Mutations in a minibinder against GDP-mannose pyrophosphatase

Our target was a bacterial GDP-mannose pyrophosphatase, with this sequence: MGDGKPDTLEERMLDSEQVYRGVLLDVRRDRVSLPDGTESVREYIRHPGAVVVIALHDDGRIVFERQYRYPLQRVFLELPAGKIDVGEDVELCARRELREETGFEAREWGYVGVFHPCIGYSDERIEVFVARGLEQVGSALDEGEFLEVFTMSADELDAAVRDGHITDGKTLSALYLARDHLG

Our starting design was this 90-residue minibinder: MARYRIVKAEVAEVDKDGELVNVRKLEDEGKVAVAELVNGTYLVRLEETGEVIANANYLKKDGSLRDRMLRKDKETGKLMLVRFVFKRID

This is the structural model for those sequences.
Amino acid sequence: MGDGKPDTLEERMLDSEQVYRGVLLDVRRDRVSLPDGTESVREYIRHPGAVVVIALHDDGRIVFERQYRYPLQRVFLELPAGKIDVGEDVELCARRELREETGFEAREWGYVGVFHPCIGYSDERIEVFVARGLEQVGSALDEGEFLEVFTMSADELDAAVRDGHITDGKTLSALYLARDHLG
Amino acid sequence: MARYRIVKAEVAEVDKDGELVNVRKLEDEGKVAVAELVNGTYLVRLEETGEVIANANYLKKDGSLRDRMLRKDKETGKLMLVRFVFKRID
């Protein structure tokens, strides 16, 4: 083996096994062929994908949520977000999630981009949208309400990030990707 | 314009764990407000002064309006959550 570095970084699946399927998680274990021809194991979580929405009122205030996250056993400050249903168009998902969680519809929508929050162990992608021209259409979470909708200005958002009140990775990533849309 | 009683007017500090602490009532609680639907949002004013106190309200099934806003306290620098609940009275 002279200077036998492989020509590609690609790893190839040799076989794949679902090792756990629960209410949320779809965990797989693959045997793979590495670039040098040796074998290894890759464990990962399959995910249907999600959307996150930056919804802006006409005065520039941004719609946020307070939501309890059981794995960390605390309340987080987050942008509205939700999973994409099988076969669902991504923008239709964003419109549905915004309405379901906040009661808002929006007249103007812009696609910002995508990011991958967990590339070491999941194929999860999150599609980012900006929404403007908000209109309250009256649908509200009454019985069994599990999140609280609130707003903040751009200055208050900057302070919340600097002070460590916002540590949710999807929220921070979406805000950074959309930074030219916020200004 | 519809008239509402301000049945909750509160401010609280958001702590490092996301909990609301040091909750106190604002003087607005108990007063009457008027709300107008403007461009798809509710603009809410104190009836006595005309001061805008809320907008982008959330309408509940029982007809109440709610608004929640994060504010930075200028004196202490702490992040505060302001919460209003309005119940219709006309």

All the structures and outcomes that follow were computed, by predicting each complex and assessing its interface, and none was measured.

We begin with V14H, in the binder's first strand. Swapping in histidine left the design a far weaker predicted binder. The valine had rested against the target's H165, and its backbone had made a hydrogen bond to that residue. With histidine, the binder could not be placed reliably on the target, so we had no new contacts to inspect. Perhaps the larger, more polar ring fitted poorly where a compact, strand-favoring side chain had been. The starting design remained our parent sequence, the best so far and the basis for the next variant.

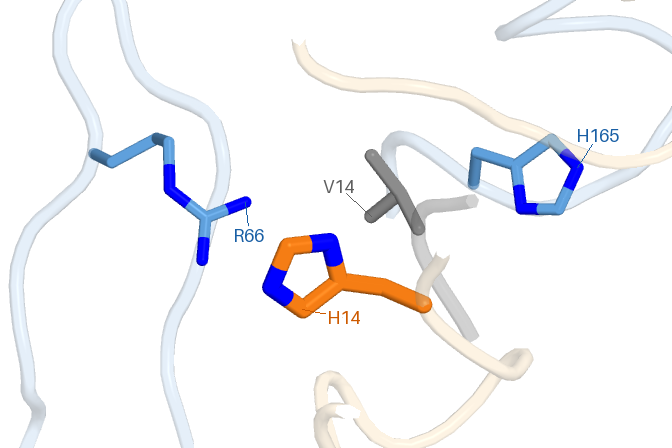
V14H is shown with the old side chain in gray, the new one in orange, and target residues R66 and H165 in blue. These views use one predicted model apiece and draw its polar contacts as dashes; the text follows the consensus of the predictions, so the two can differ.

Next came K16L, in a binder loop, and our model estimated that it did not appreciably change binding. The lysine had only grazed the target's R74. The leucine lay against target H165, and its backbone hydrogen-bonded to R74. Elsewhere, binder D67 gained a salt bridge with target R61, while binder G40 lost its backbone hydrogen bond with target Q136. These changes may have cancelled out, and the mutation was not kept.

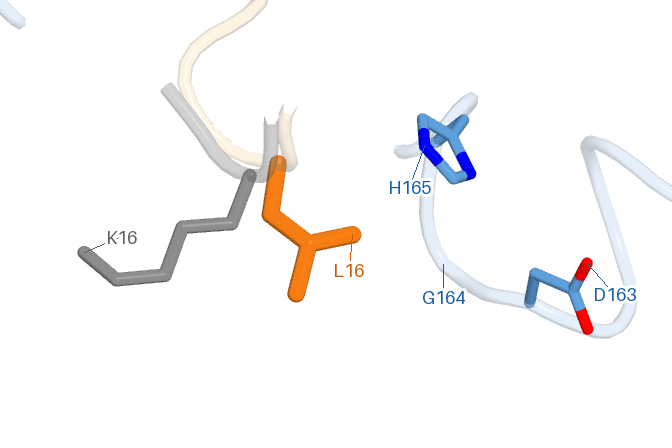
K16L is shown with target residues D163, G164 and H165.

Once R68A was introduced in the binder's sixth strand, the predicted interaction strengthened greatly. The arginine had lain across the target's E148, V149 and F150 and hydrogen-bonded to the backbone of V149. Alanine kept just the contact with F150 and the backbone pairing with target T151. Binder D17 also gained a backbone hydrogen bond with target V75, while binder K61 drew away from target D142. Why would a smaller side chain help? Possibly the backbone pairing was what mattered here, and alanine allowed it without the cost of confining a long, flexible, charged group. R68A entered the parent sequence.

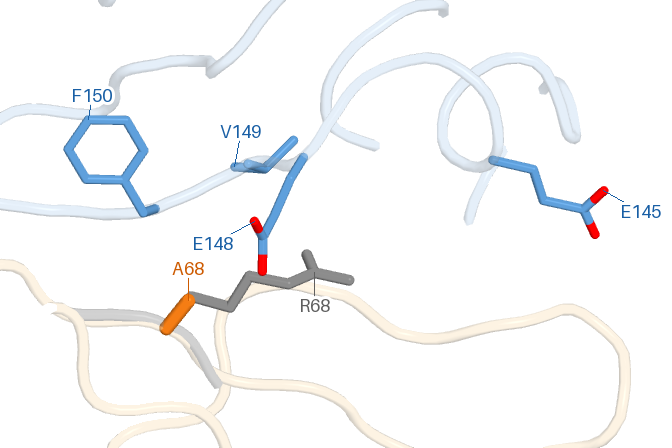
R68A is shown with target residues E145, E148, V149 and F150.

For the binder carrying G18P and E19D, both in its second strand, predicted association was disfavored relative to the parent sequence. The glycine backbone had hydrogen-bonded to the target's R66, whereas proline only skimmed R66, R74 and V75. Position 19 went from marginal contact to nothing consistent. Nearby, binder V14 and D17 lost their backbone hydrogen bonds to the target, although M69 and L70 gained contacts with target R61. Proline restricts the backbone and lacks an amide hydrogen, which made it a plausible culprit, but neither mutation was tested alone. Both were dropped.

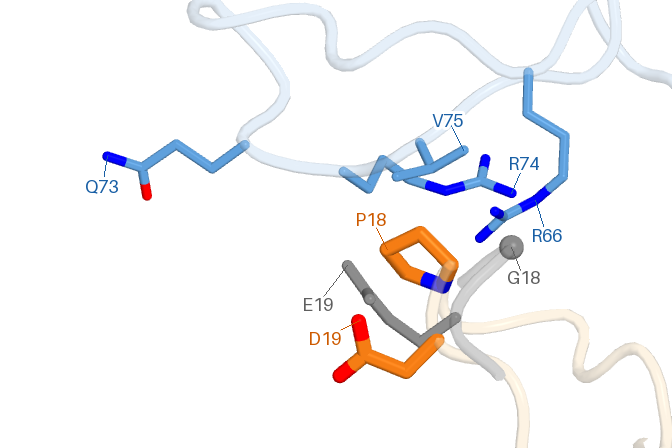
G18P and E19D are shown with target residues R66, Q73, R74 and V75.

Swapping in K61Y, in a binder loop, left the design a weaker binder in the prediction. The lysine had been at the very edge of contact with the target's D142, and the tyrosine settled against it. That added contact did not explain the loss, though an acidic neighbor may prefer a positive charge to an aromatic ring. K61 stayed.

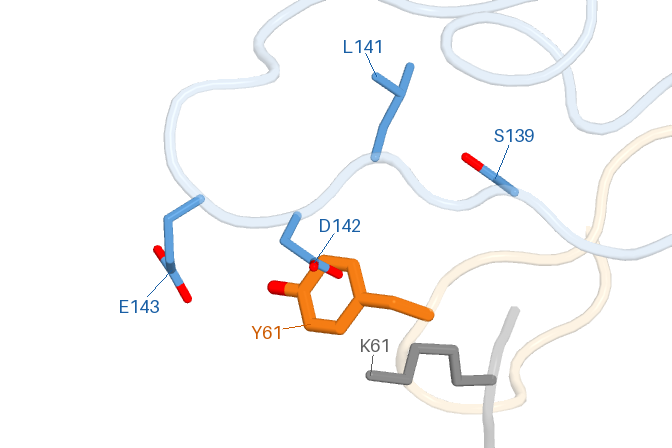
K61Y is shown with target residues S139, L141, D142 and E143.

In another binder loop, our model estimated that G40Y sharply diminished binding. The glycine had made a backbone-to-backbone hydrogen bond with Q136, on a target strand. Tyrosine gave up that bond and leaned on target E135. Binder L59 also lost contact with target G138, while N57, K60 and K61 picked up other contacts. Glycine can adopt backbone shapes that other residues find costly, and this loop may have needed one to reach Q136. The parent sequence was unchanged.

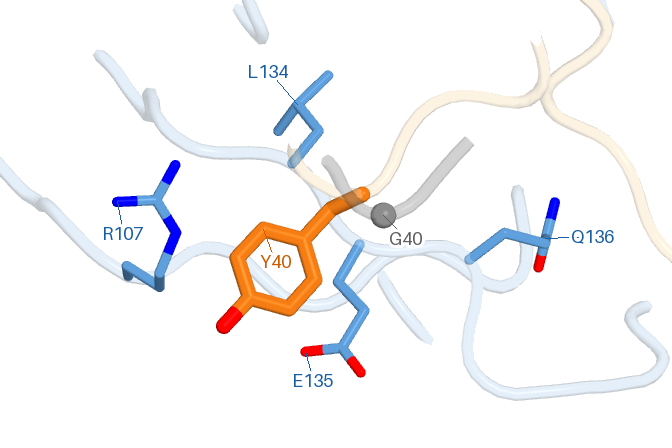
G40Y is shown with target residues R107, L134, E135 and Q136.

Once L37K was introduced in the binder's third strand, the modelled interaction strengthened. The leucine had made no lasting contact with the target. Lysine lay along target E135, formed a salt bridge with it, and hydrogen-bonded to the backbone of Q136. Binder N57 and K60 also gained hydrogen bonds, to target H57 and D142 respectively. A long side chain with a positive tip seemed well suited to a spot offering both a carboxylate and a backbone carbonyl. L37K was carried forward alongside R68A.

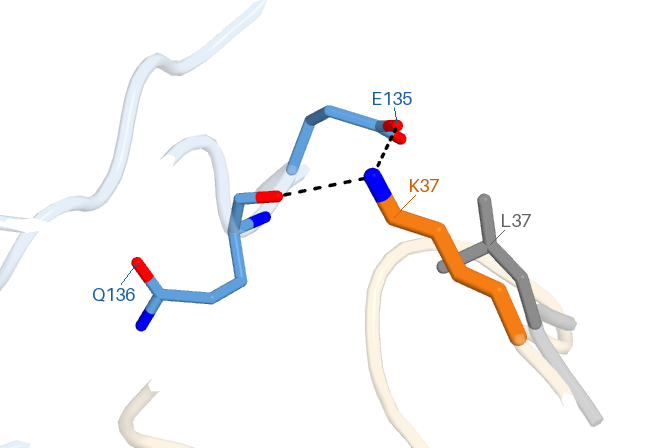
L37K is shown with target residues E135 and Q136.

For the binder carrying L79W, in its seventh strand, computed association was favored over the parent sequence. Leucine had touched the target's A160 and H165. Tryptophan kept both, extended along the target helix to E156 and A159, and hydrogen-bonded to D163. Binder K72 gained a backbone hydrogen bond to target E156, although V14, N57 and K60 each lost a hydrogen bond. The broad indole ring probably helped by covering the small helical alanines while offering its NH to the aspartate. L79W joined the parent sequence.

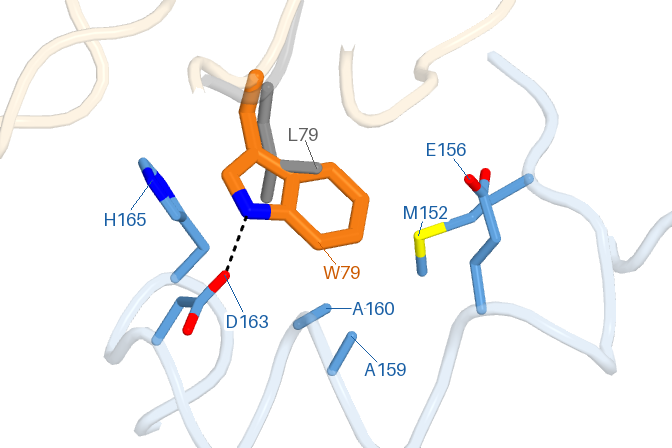
L79W is shown with target residues M152, E156, A159, A160, D163 and H165.

Back in the sixth strand, swapping in A68L left the design a much weaker predicted binder. Leucine still touched the target's F150 and also reached E148, but the backbone pairing with target T151 disappeared, both here and at binder L70. Size alone was an unlikely explanation, because arginine had preserved that pairing. Leucine branches closer to the backbone, and it may have wedged the two strands apart. Alanine was retained.

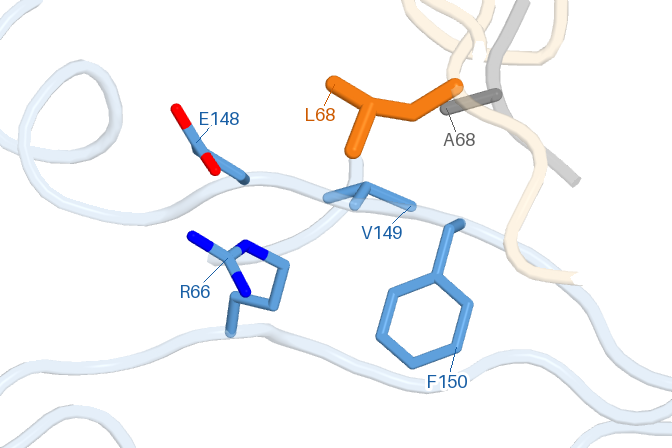
A68L is shown with target residues R66, E148, V149 and F150.

The next variant combined N39Y, in a binder loop, with L59Y, in the fifth strand. Our model estimated that the pair greatly diminished binding. Position 39 exchanged a faint contact with the target's L134 for packing against D58. At position 59, leucine had touched target Q136 and G138, whereas tyrosine engaged only Q136, adding a hydrogen bond. Meanwhile, binder K37 and Y42 lost their contacts with Q136, and binder T41 came away from target F104. The added bulk may have unsettled this patch, but we could not assign the loss to either tyrosine, and neither was kept.

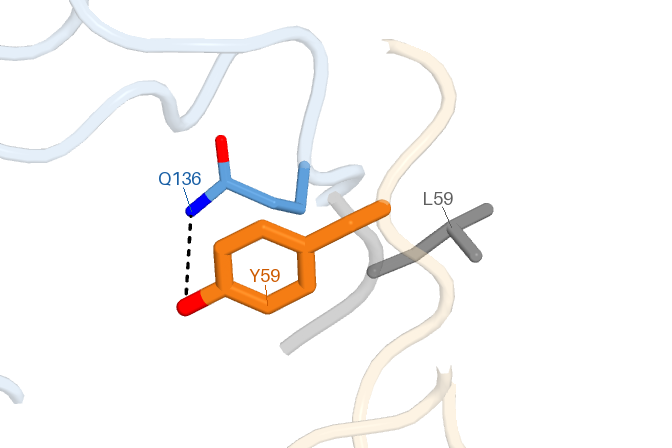
L59Y is shown with target residue Q136, with the old binder laid onto the new pose.

Once D17L was introduced in a binder loop, the predicted interaction persisted essentially unaltered. The aspartate's backbone hydrogen bond with the target's V75 was lost, and leucine merely brushed R74 and V75. Binder K60 gained a salt bridge with target E145. Either that compensated, or the lost bond had contributed little. The parent sequence kept D17.

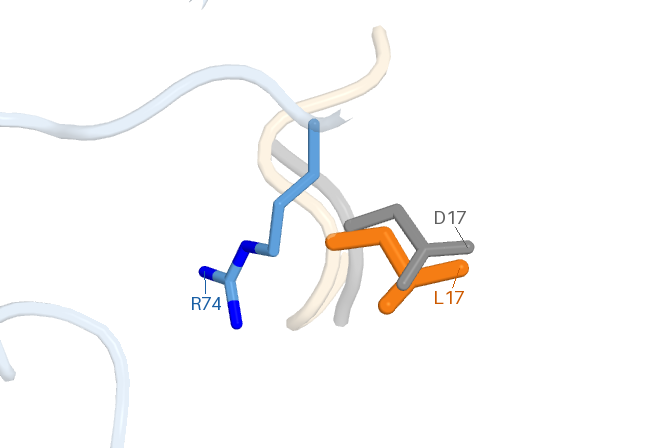
D17L is shown with target residue R74.

For the binder carrying the loop mutation G40N, modelled association was disfavored relative to the parent sequence. Asparagine rested on the target's L134 and, like tyrosine before it, forfeited the backbone bond with Q136. Binder K37 also lost its salt bridge and hydrogen bond, and new hydrogen bonds from binder N55 and N57 apparently did not make up for this. Two quite different side chains had now broken the same bond, suggesting that the loop needed glycine. G40 stayed.

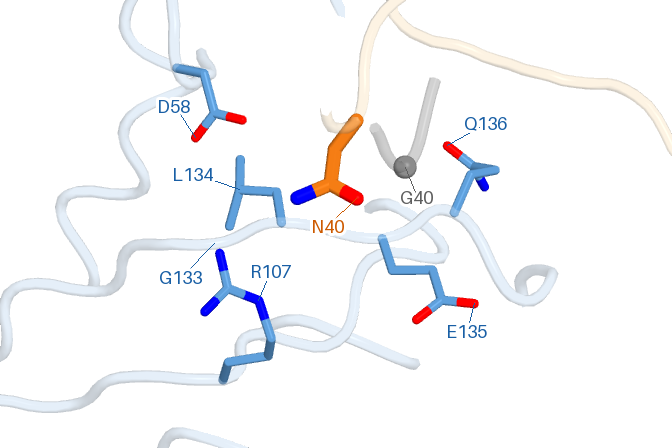
G40N is shown with target residues D58, R107, G133, L134, E135 and Q136.

Swapping in D17A left the design about an equally good binder, according to the prediction. Alanine preserved the loop's backbone hydrogen bond with the target's V75. Taken with D17L, this suggested that the aspartate side chain contributed little. The mutation was not carried forward.

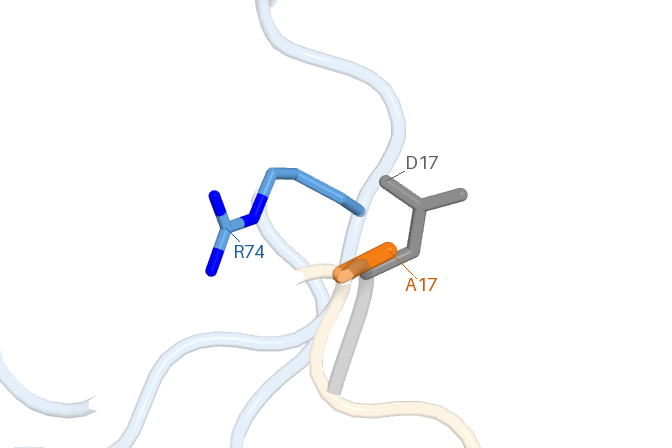
D17A is shown with target residue R74.

In the binder's fifth strand, our model estimated that N55Q made no real difference to binding. Asparagine had rested against the target's R61, and the longer glutamine hydrogen-bonded to it. Binder N39 also gained a hydrogen bond to target D58. Such bonds replace ones that polar groups already make with water, which may be why they brought no clear benefit. N55 remained.

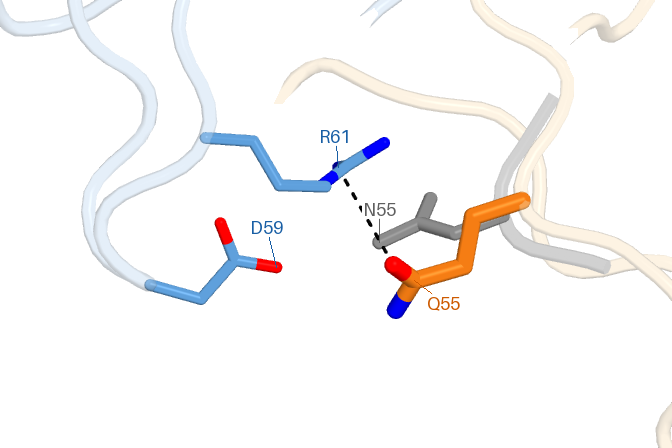
N55Q is shown with target residues D59 and R61.

Once D15T and Y58Q were introduced, in the binder's first and fifth strands, the predicted interaction strengthened. Position 15 had only a glancing contact with the target's H165, before and after. At position 58, tyrosine had touched target T102, S139 and V149 and hydrogen-bonded to S139. Glutamine stayed against V149 and hydrogen-bonded to its backbone, a natural partner for a side-chain amide. The visible change was therefore at position 58, but D15T also removed a negative charge, and the two effects were not separated. Both mutations were kept.

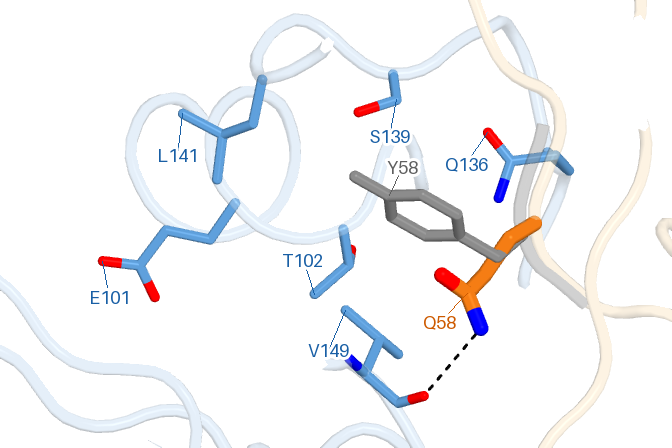
Y58Q is shown with target residues E101, T102, Q136, S139, L141 and V149.

The best design overall thus carried D15T, L37K, Y58Q, R68A and L79W. It was predicted to bind far better than the starting design, and its interface was modelled with confidence. This was its sequence: MARYRIVKAEVAEVTKDGELVNVRKLEDEGKVAVAEKVNGTYLVRLEETGEVIANANQLKKDGSLRDAMLRKDKETGKWMLVRFVFKRID

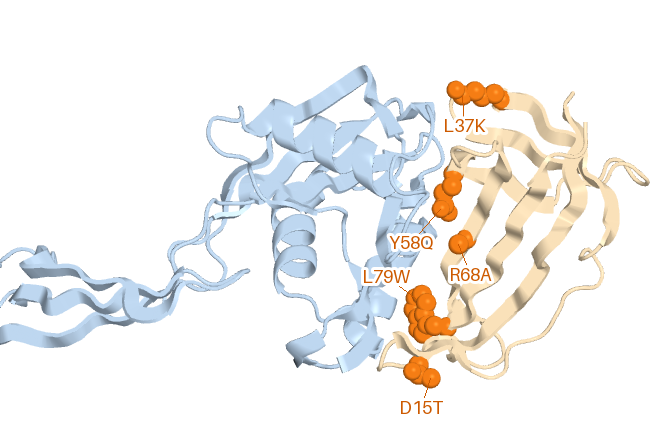
The whole final complex is shown with the target in pale blue, the binder in pale orange, and the side chains that differ from the start as orange spheres.

So what did this target want from a binder? The predictions favored backbone pairing at two places: binder positions 68 and 70 with target T151, and binder position 40 with target Q136. Alanine served best at 68 and glycine at 40, while binder L70 and L81, which were never varied, supplied hydrophobic contact with target F150. Around these anchors, the predictions favored a lysine at 37 to meet target E135, and a tryptophan at 79 to cover the target helix and reach D163. They also favored glutamine at 58, facing the backbone of target V149, at least in company with threonine at 15. Binder positions 16, 17 and 55 tolerated the changes tried.

The predictions argued against histidine at binder position 14, tyrosine at 61, arginine or leucine at 68, and tyrosine or asparagine at 40, as well as the pairs G18P with E19D and N39Y with L59Y. Above all, they favored side chains that added contact while leaving the backbone bonds to the target's T151 and Q136 intact.